The surface this binder covered was a patch of beta strands bordered by loops, with exposed isoleucine and leucine side chains lying among threonines and other polar residues. It belonged to our target, an (S)-ureidoglycine aminohydrolase cupin domain-containing protein from Alphaproteobacteria.

The target sequence was: MPLHTRLNRDGIPPEISRPDPAKLISGDPLHSTWNFEDRDGLYCGLWHSTIGAWRVAYDEWEYFHILEGRSQLTDADGQTITLNPGDSHIIRPGFRGIWTVLEPTLKDYVIRV

The starting design, an 89-residue minibinder, was: NEVRIYREGKALHLFFPNGAFIFVLLTPEGYKVLVGFPEEKAEDILAEARDLAEEFGVEIEEFTNAFLLEDLSEEEAAEVVRVAERYLQ

Predicted starting complex, target first:
Amino acid sequence: MPLHTRLNRDGIPPEISRPDPAKLISGDPLHSTWNFEDRDGLYCGLWHSTIGAWRVAYDEWEYFHILEGRSQLTDADGQTITLNPGDSHIIRPGFRGIWTVLEPTLKDYVIRV
Amino acid sequence: NEVRIYREGKALHLFFPNGAFIFVLLTPEGYKVLVGFPEEKAEDILAEARDLAEEFGVEIEEFTNAFLLEDLSEEEAAEVVRVAERYLQ
């Protein structure tokens, strides 16, 4: 395994998924994941979603950086932030809320389970 | 028209120039309406949303810049949309 790698999705088919139907709020968001690291509970890659809204609940730690699109993240206490290209964010275990995709959104991420 | 409309299956999404939105979804349990609004509108729109929730006998989830109503009839969802639009224009 190389000691470094570029997060380049060109020519790589994503893993496709959708939110759990019980968590869906609106739309039919389609999630695409290109994962480049899977070691000792560490995941790193690219993720894309089409327009929609769904409930999220994190048991993991995540750093992400928005590359394209526009989304909103709303927490259980009602605080809402808008996520625009260039924005970086951390979600810690125990977070629950709503992810709303307003324009199809692309992010890179690091997840620690 | 300043409002952009996106339809997909059982979903209707309205996008307003100020970044506000109204997302409507029909499910087997009824309609869900999620409304996102600018902070300066929050007091007025949340007061209206609470009144509608009471009138319709449904629960409301309130957030700083959004609210969600679920288990709505078609007519109730349409009323939520009409009321919300007055504040998002």

Every structure and every effect on binding here came from computational prediction, and none was measured.

At the outset, the binder's Y6, H13, F15, F21 and F23 lay across the target's S26, I51, T100 and L102, while its L25, K32, L34 and L68 gathered around target I25. Binder E61 and E70 formed salt bridges with target R55, and binder F63 and T64 met the strand bearing target G78. Each design was compared with its parent, the best design up to that point. From here on, residues are the binder's unless I assign them to the target.

Carrying Y6->G, the binder was predicted to attach far less firmly. The tyrosine, on the first strand, had rested against target I51, and with glycine the complex could not be placed reliably. Glycine offers no side chain and tends to loosen a strand, so either effect may have contributed.

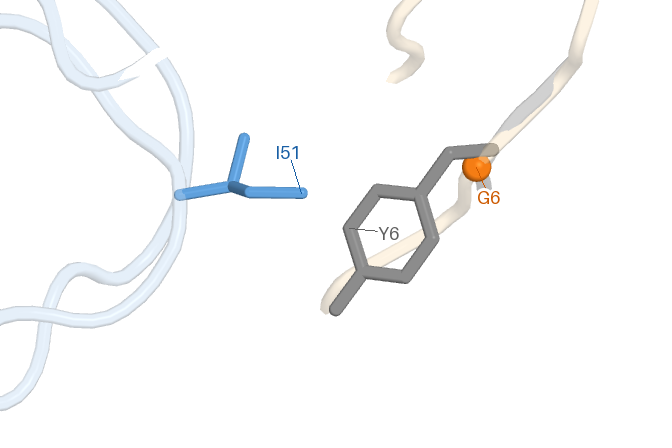
Y6->G beside target I51, with the old side chain in gray, the new residue in orange and the target in blue. Each close-up shows one of several predicted models, with close polar atoms joined by dashes; the text counts only contacts that most of the models share.

A66->Q, on the sixth strand, strongly favored predicted binding. Alanine had made no lasting contact, whereas glutamine hydrogen-bonded to target Q72 and lay against target T80. Nearby, T64 traded a hydrogen bond to the backbone of target G78 for one to that of target T80. A longer, polar side chain apparently suited this polar patch, and the design became the parent.

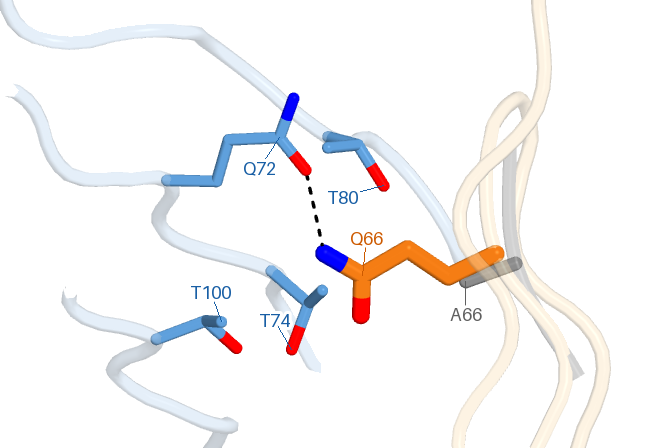
A66->Q with target Q72, T74, T80 and T100.

F23->P, applied to that parent, yielded a far looser binder in the prediction. From the third strand, phenylalanine had touched the target's S26, I51, T100 and L102; with proline, no dependable binding arrangement emerged. Proline removes both the aromatic ring and a backbone hydrogen-bond donor, so it probably damaged the packing and the strand together.

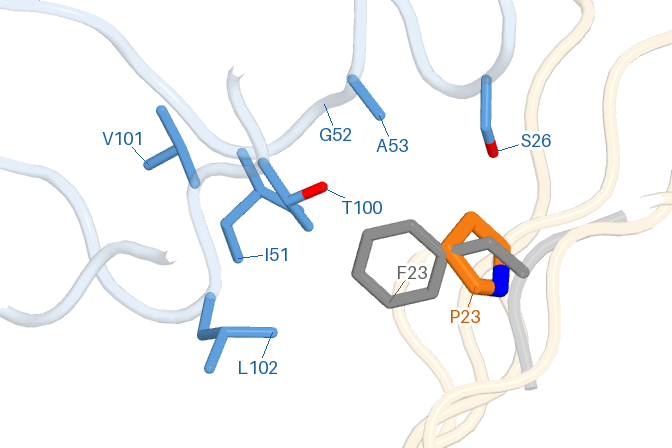
F23->P among target residues including S26, I51, T100 and L102.

The pair F15->W and E70->Q seemed to hurt predicted binding badly. F15, on the second strand, had covered target I51 and L102, and E70, on the sixth, had paired with target R55. The new complex was too uncertain to read. A larger ring might have crowded the site and an amide would have given up the charge pairing, but the effects could not be separated.

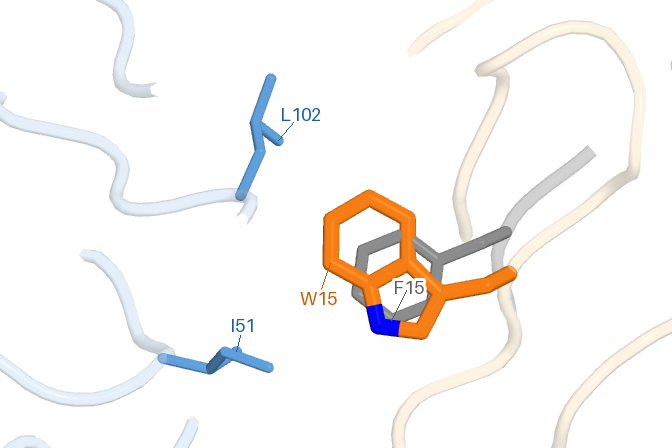
F15->W beside target I51 and L102.

With F15->M alone, the binder was expected to hold on far less firmly. Methionine still reached target I51 but lost target L102, and contacts from T64 and N65 to target T80 also disappeared. A flexible chain seemed a poor replacement for a flat ring spanning both hydrophobic residues.

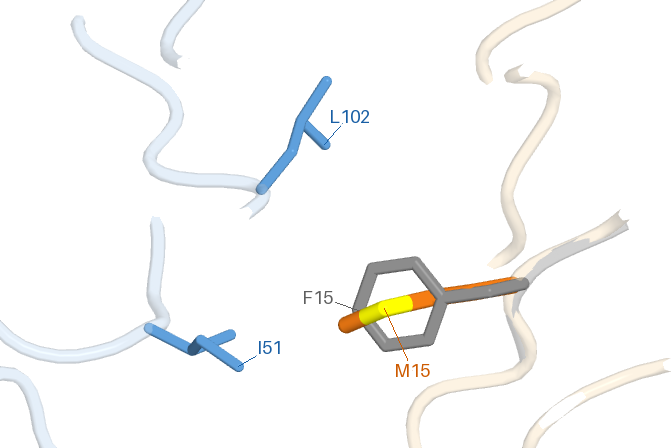
F15->M beside target I51 and L102.

Together, Y6->R and A11->S favored binding in the prediction. Arginine leaned on target I51 as tyrosine had. On the second strand, alanine had only grazed target S26 and G27, while serine hydrogen-bonded to the backbone of that glycine. The new bond was a plausible source of the gain, although neither substitution was tested alone. Both were carried forward.

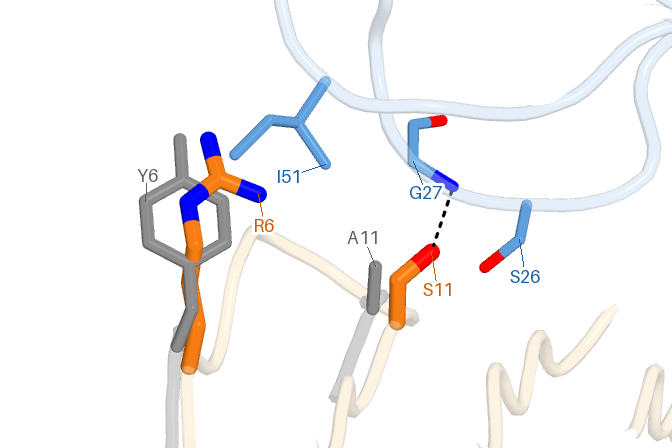
A11->S and Y6->R with target S26, G27 and I51.

Applying F15->Y and V24->A to the new parent gave a much looser predicted binder. Tyrosine stayed against target L102 and hydrogen-bonded to its backbone, but let go of target I51. Position 24, on the third strand, only brushed target S26 before and after. As with methionine, position 15 no longer spanned both partners, though the smaller alanine may also have cost something.

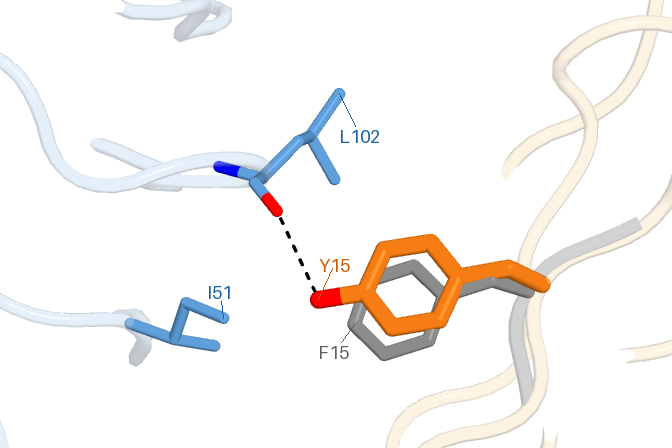
F15->Y beside target I51 and L102.

F21->Y appeared to hurt modelled binding. This third-strand ring kept its contacts with target T100 and L102, and now also touched and hydrogen-bonded to target Q72. Meanwhile, Q66 left target Q72 and T80 and bonded to target T74. The added hydroxyl may have competed with the glutamine for its partner.

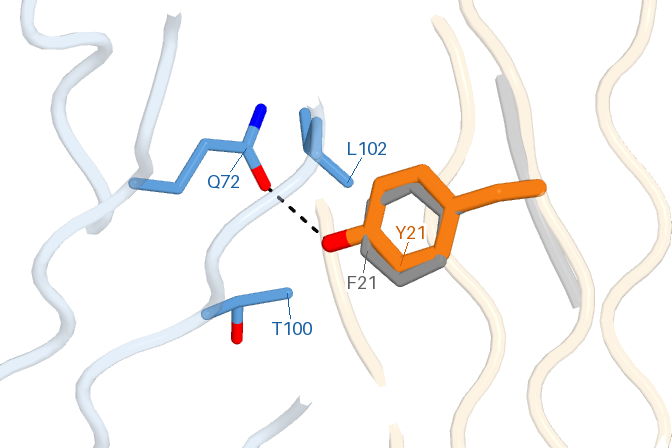
F21->Y with target Q72, T100 and L102.

Carrying E62->D and F63->L on its fifth strand, the binder was predicted to attach much less firmly. Aspartate gave up the glutamate's glancing contact with target G78. Leucine retained the phenylalanine's contacts with target T74 and G78 but fell short of target I98. That missing hydrophobic contact looked the likelier cause, but the paired change left the question open.

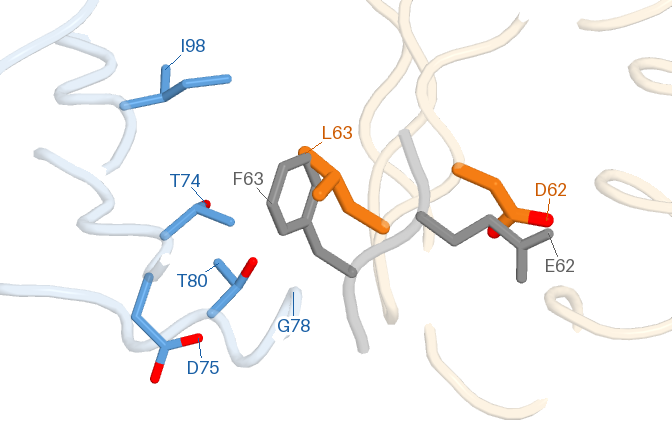
F63->L and E62->D near target residues including T74, G78 and I98.

H13->Y, on the second strand, strongly disfavored computed binding. Histidine had hydrogen-bonded to target S26. Tyrosine settled against target G27 and I51 instead, and R6 lost its own contact with that isoleucine. The extra bulk apparently could not make up for a well-placed polar bond.

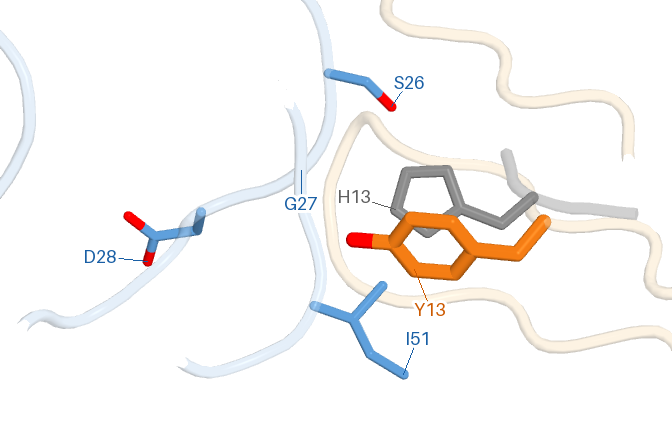
H13->Y with target S26, G27, D28 and I51.

T64->Q, in the loop after the fifth strand, yielded a looser predicted binder. The main-chain hydrogen bond with target G78 survived, but the bond to the backbone of target T80 did not, and Q66 also slipped off that residue. The short, branched threonine may have held this loop closer to the target's strand.

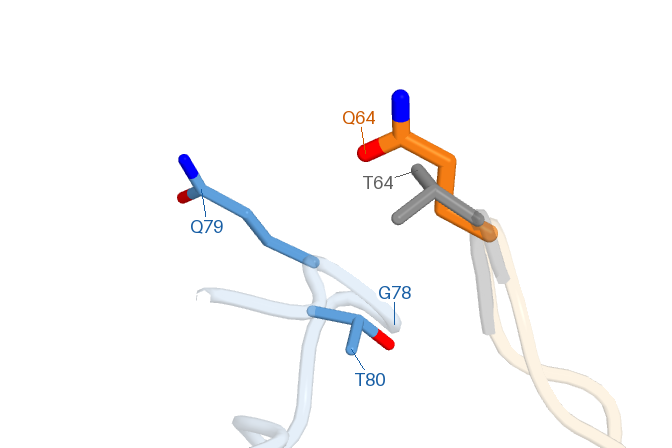
T64->Q along target G78, Q79 and T80.

E8->Q, on the first strand, seemed neutral for predicted binding. Glutamate had sat close to the negative charge of target D28, touching that residue and hydrogen-bonding to its backbone. Glutamine kept both contacts without the like charge, which suggested that any repulsion had cost little. The parent retained E8.

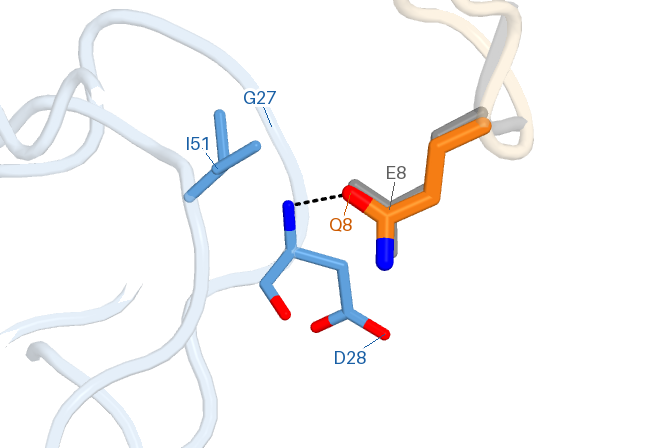
E8->Q with target G27, D28 and I51.

With E70->K, the binder was expected to grip far less firmly. Glutamate had formed a salt bridge with target R55, and the lysine design had no trustworthy placement on the target. Reversing the charge presumably turned an attraction into a repulsion.

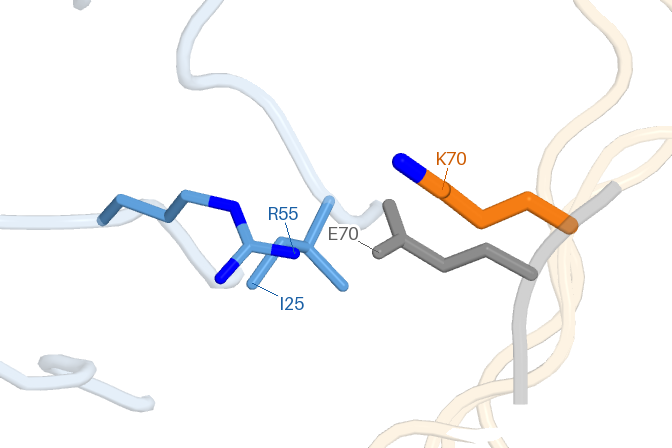
E70->K near target I25 and R55.

A20->G, on the third strand, favored predicted binding. Neither residue made a consistent contact with the target, although the backbone of N65 gained a hydrogen bond to target T80. A small adjustment of the fold was possible, but the contacts at position 20 did not explain the gain. This design became the parent.

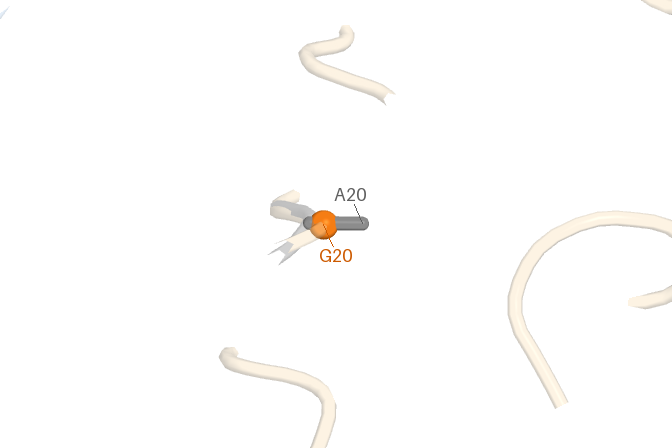
A20->G, with no target residue near enough to be drawn.

L25->K and E61->Q, applied together, yielded a looser binder in the prediction. On the third strand, lysine preserved leucine's contacts with target L24, I25 and S26. On the fifth, glutamine reduced the salt bridge with target R55 to a hydrogen bond. The cost could have come from a charge beside hydrophobic residues, weaker pairing with the arginine, or both.

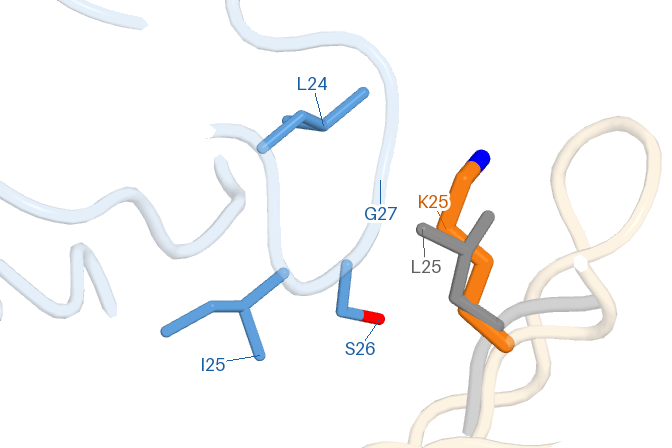
L25->K against target L24, I25, S26 and G27.

Q66->I seemed to hurt computed binding severely. Isoleucine rested on target T74, abandoning the hydrogen bond to target Q72 and the contact with target T80, and T64 lost its bond to the latter's backbone. Like the original alanine, it had no polar tip to offer, which probably mattered here.

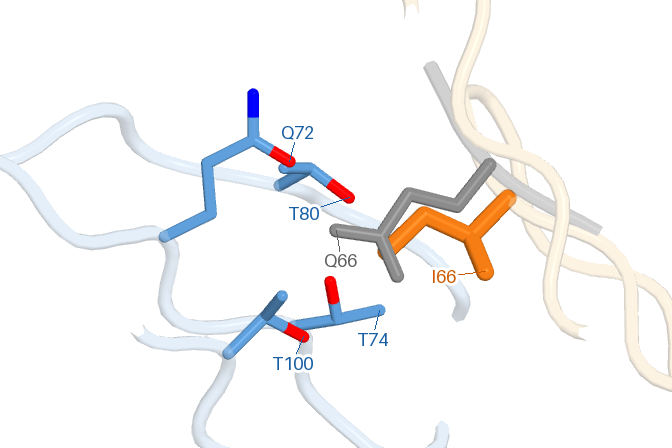
Q66->I with target Q72, T74, T80 and T100.

Carrying H13->T, the binder was predicted to attach far more weakly. Threonine only skimmed target S26, where histidine had made a hydrogen bond, and E8 came away from target D28. A larger and a smaller replacement had now both lost the histidine's bond, suggesting that its reach and geometry were important.

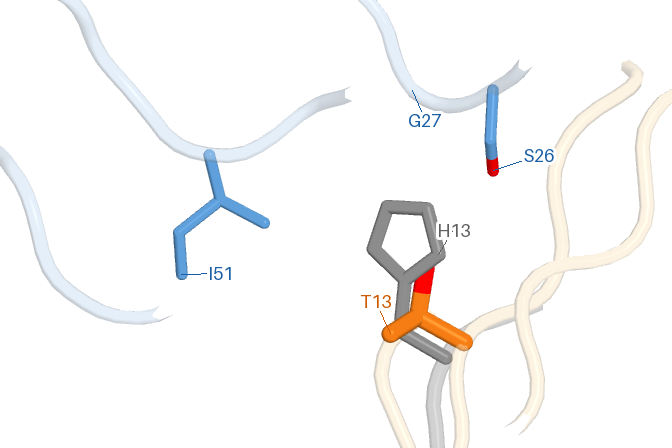
H13->T with target S26, G27 and I51.

The combination of L25->N and Q66->K strongly disfavored modelled binding. Asparagine hydrogen-bonded to the backbone of target I25 but lost leucine's contact with target L24. Lysine bonded to target Q72, as glutamine had, and to target T74 and T80, while T64 lost its bond to target T80. The added hydrogen bonds may not have repaid the lost packing or the cost of taking a charge out of water; neither substitution could be blamed alone.

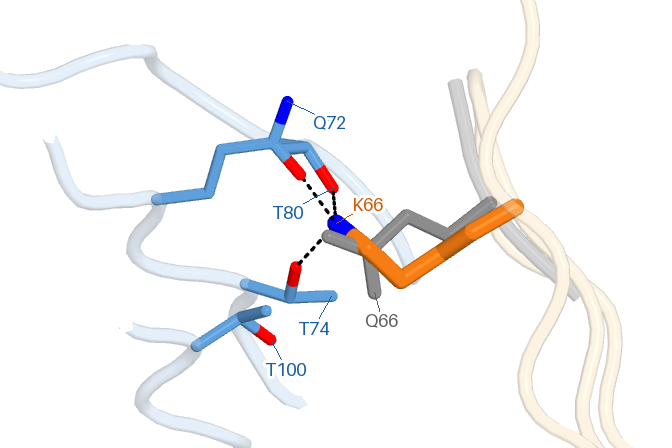
Q66->K with target Q72, T74, T80 and T100.

The best design of the series therefore carried Y6->R, A11->S, A20->G and A66->Q. It ranked far above the start in predicted binding, with a confidently modelled interface.

Its sequence was: NEVRIRREGKSLHLFFPNGGFIFVLLTPEGYKVLVGFPEEKAEDILAEARDLAEEFGVEIEEFTNQFLLEDLSEEEAAEVVRVAERYLQ

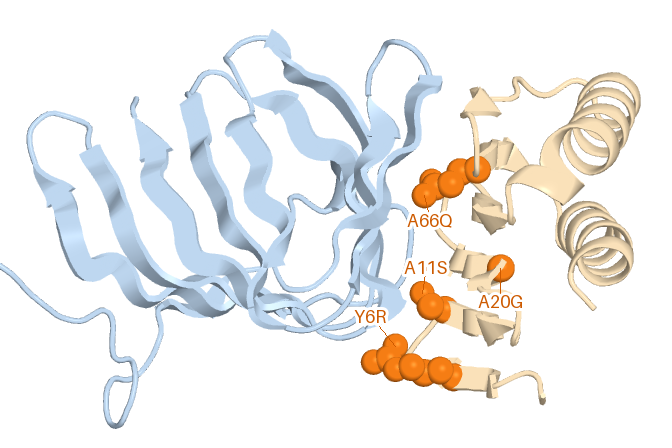
The whole final complex, with the target in pale blue, the binder in pale orange and the side chains that differ from the start as orange spheres.

So what did this target want from a binder? Over the target's I51, T100 and L102, the predictions favored phenylalanines at binder positions 15, 21 and 23, with F15 spanning the isoleucine and the leucine. They also leaned toward F63 reaching target I98 and L25 lying against target L24 and I25, though that evidence came only from paired substitutions. Position 6 accommodated tyrosine or arginine, each long enough to touch target I51.

Around those contacts, the predictions favored well-placed polar groups: H13 for target S26, T64 for the backbone of target T80, and especially Q66 for target Q72, with S11 possibly helping at target G27. They preferred negative charge facing target R55, at position 70 and perhaps 61, and glycine over alanine at position 20, for reasons that remained unclear.

They disfavored glycine at 6, proline at 23, a positive charge at 70 and the nonpolar side chains tried at 66. And designs that gained a hydrogen bond while giving up existing packing repeatedly ranked lower in predicted binding, so a new bond had to be weighed against whatever it displaced.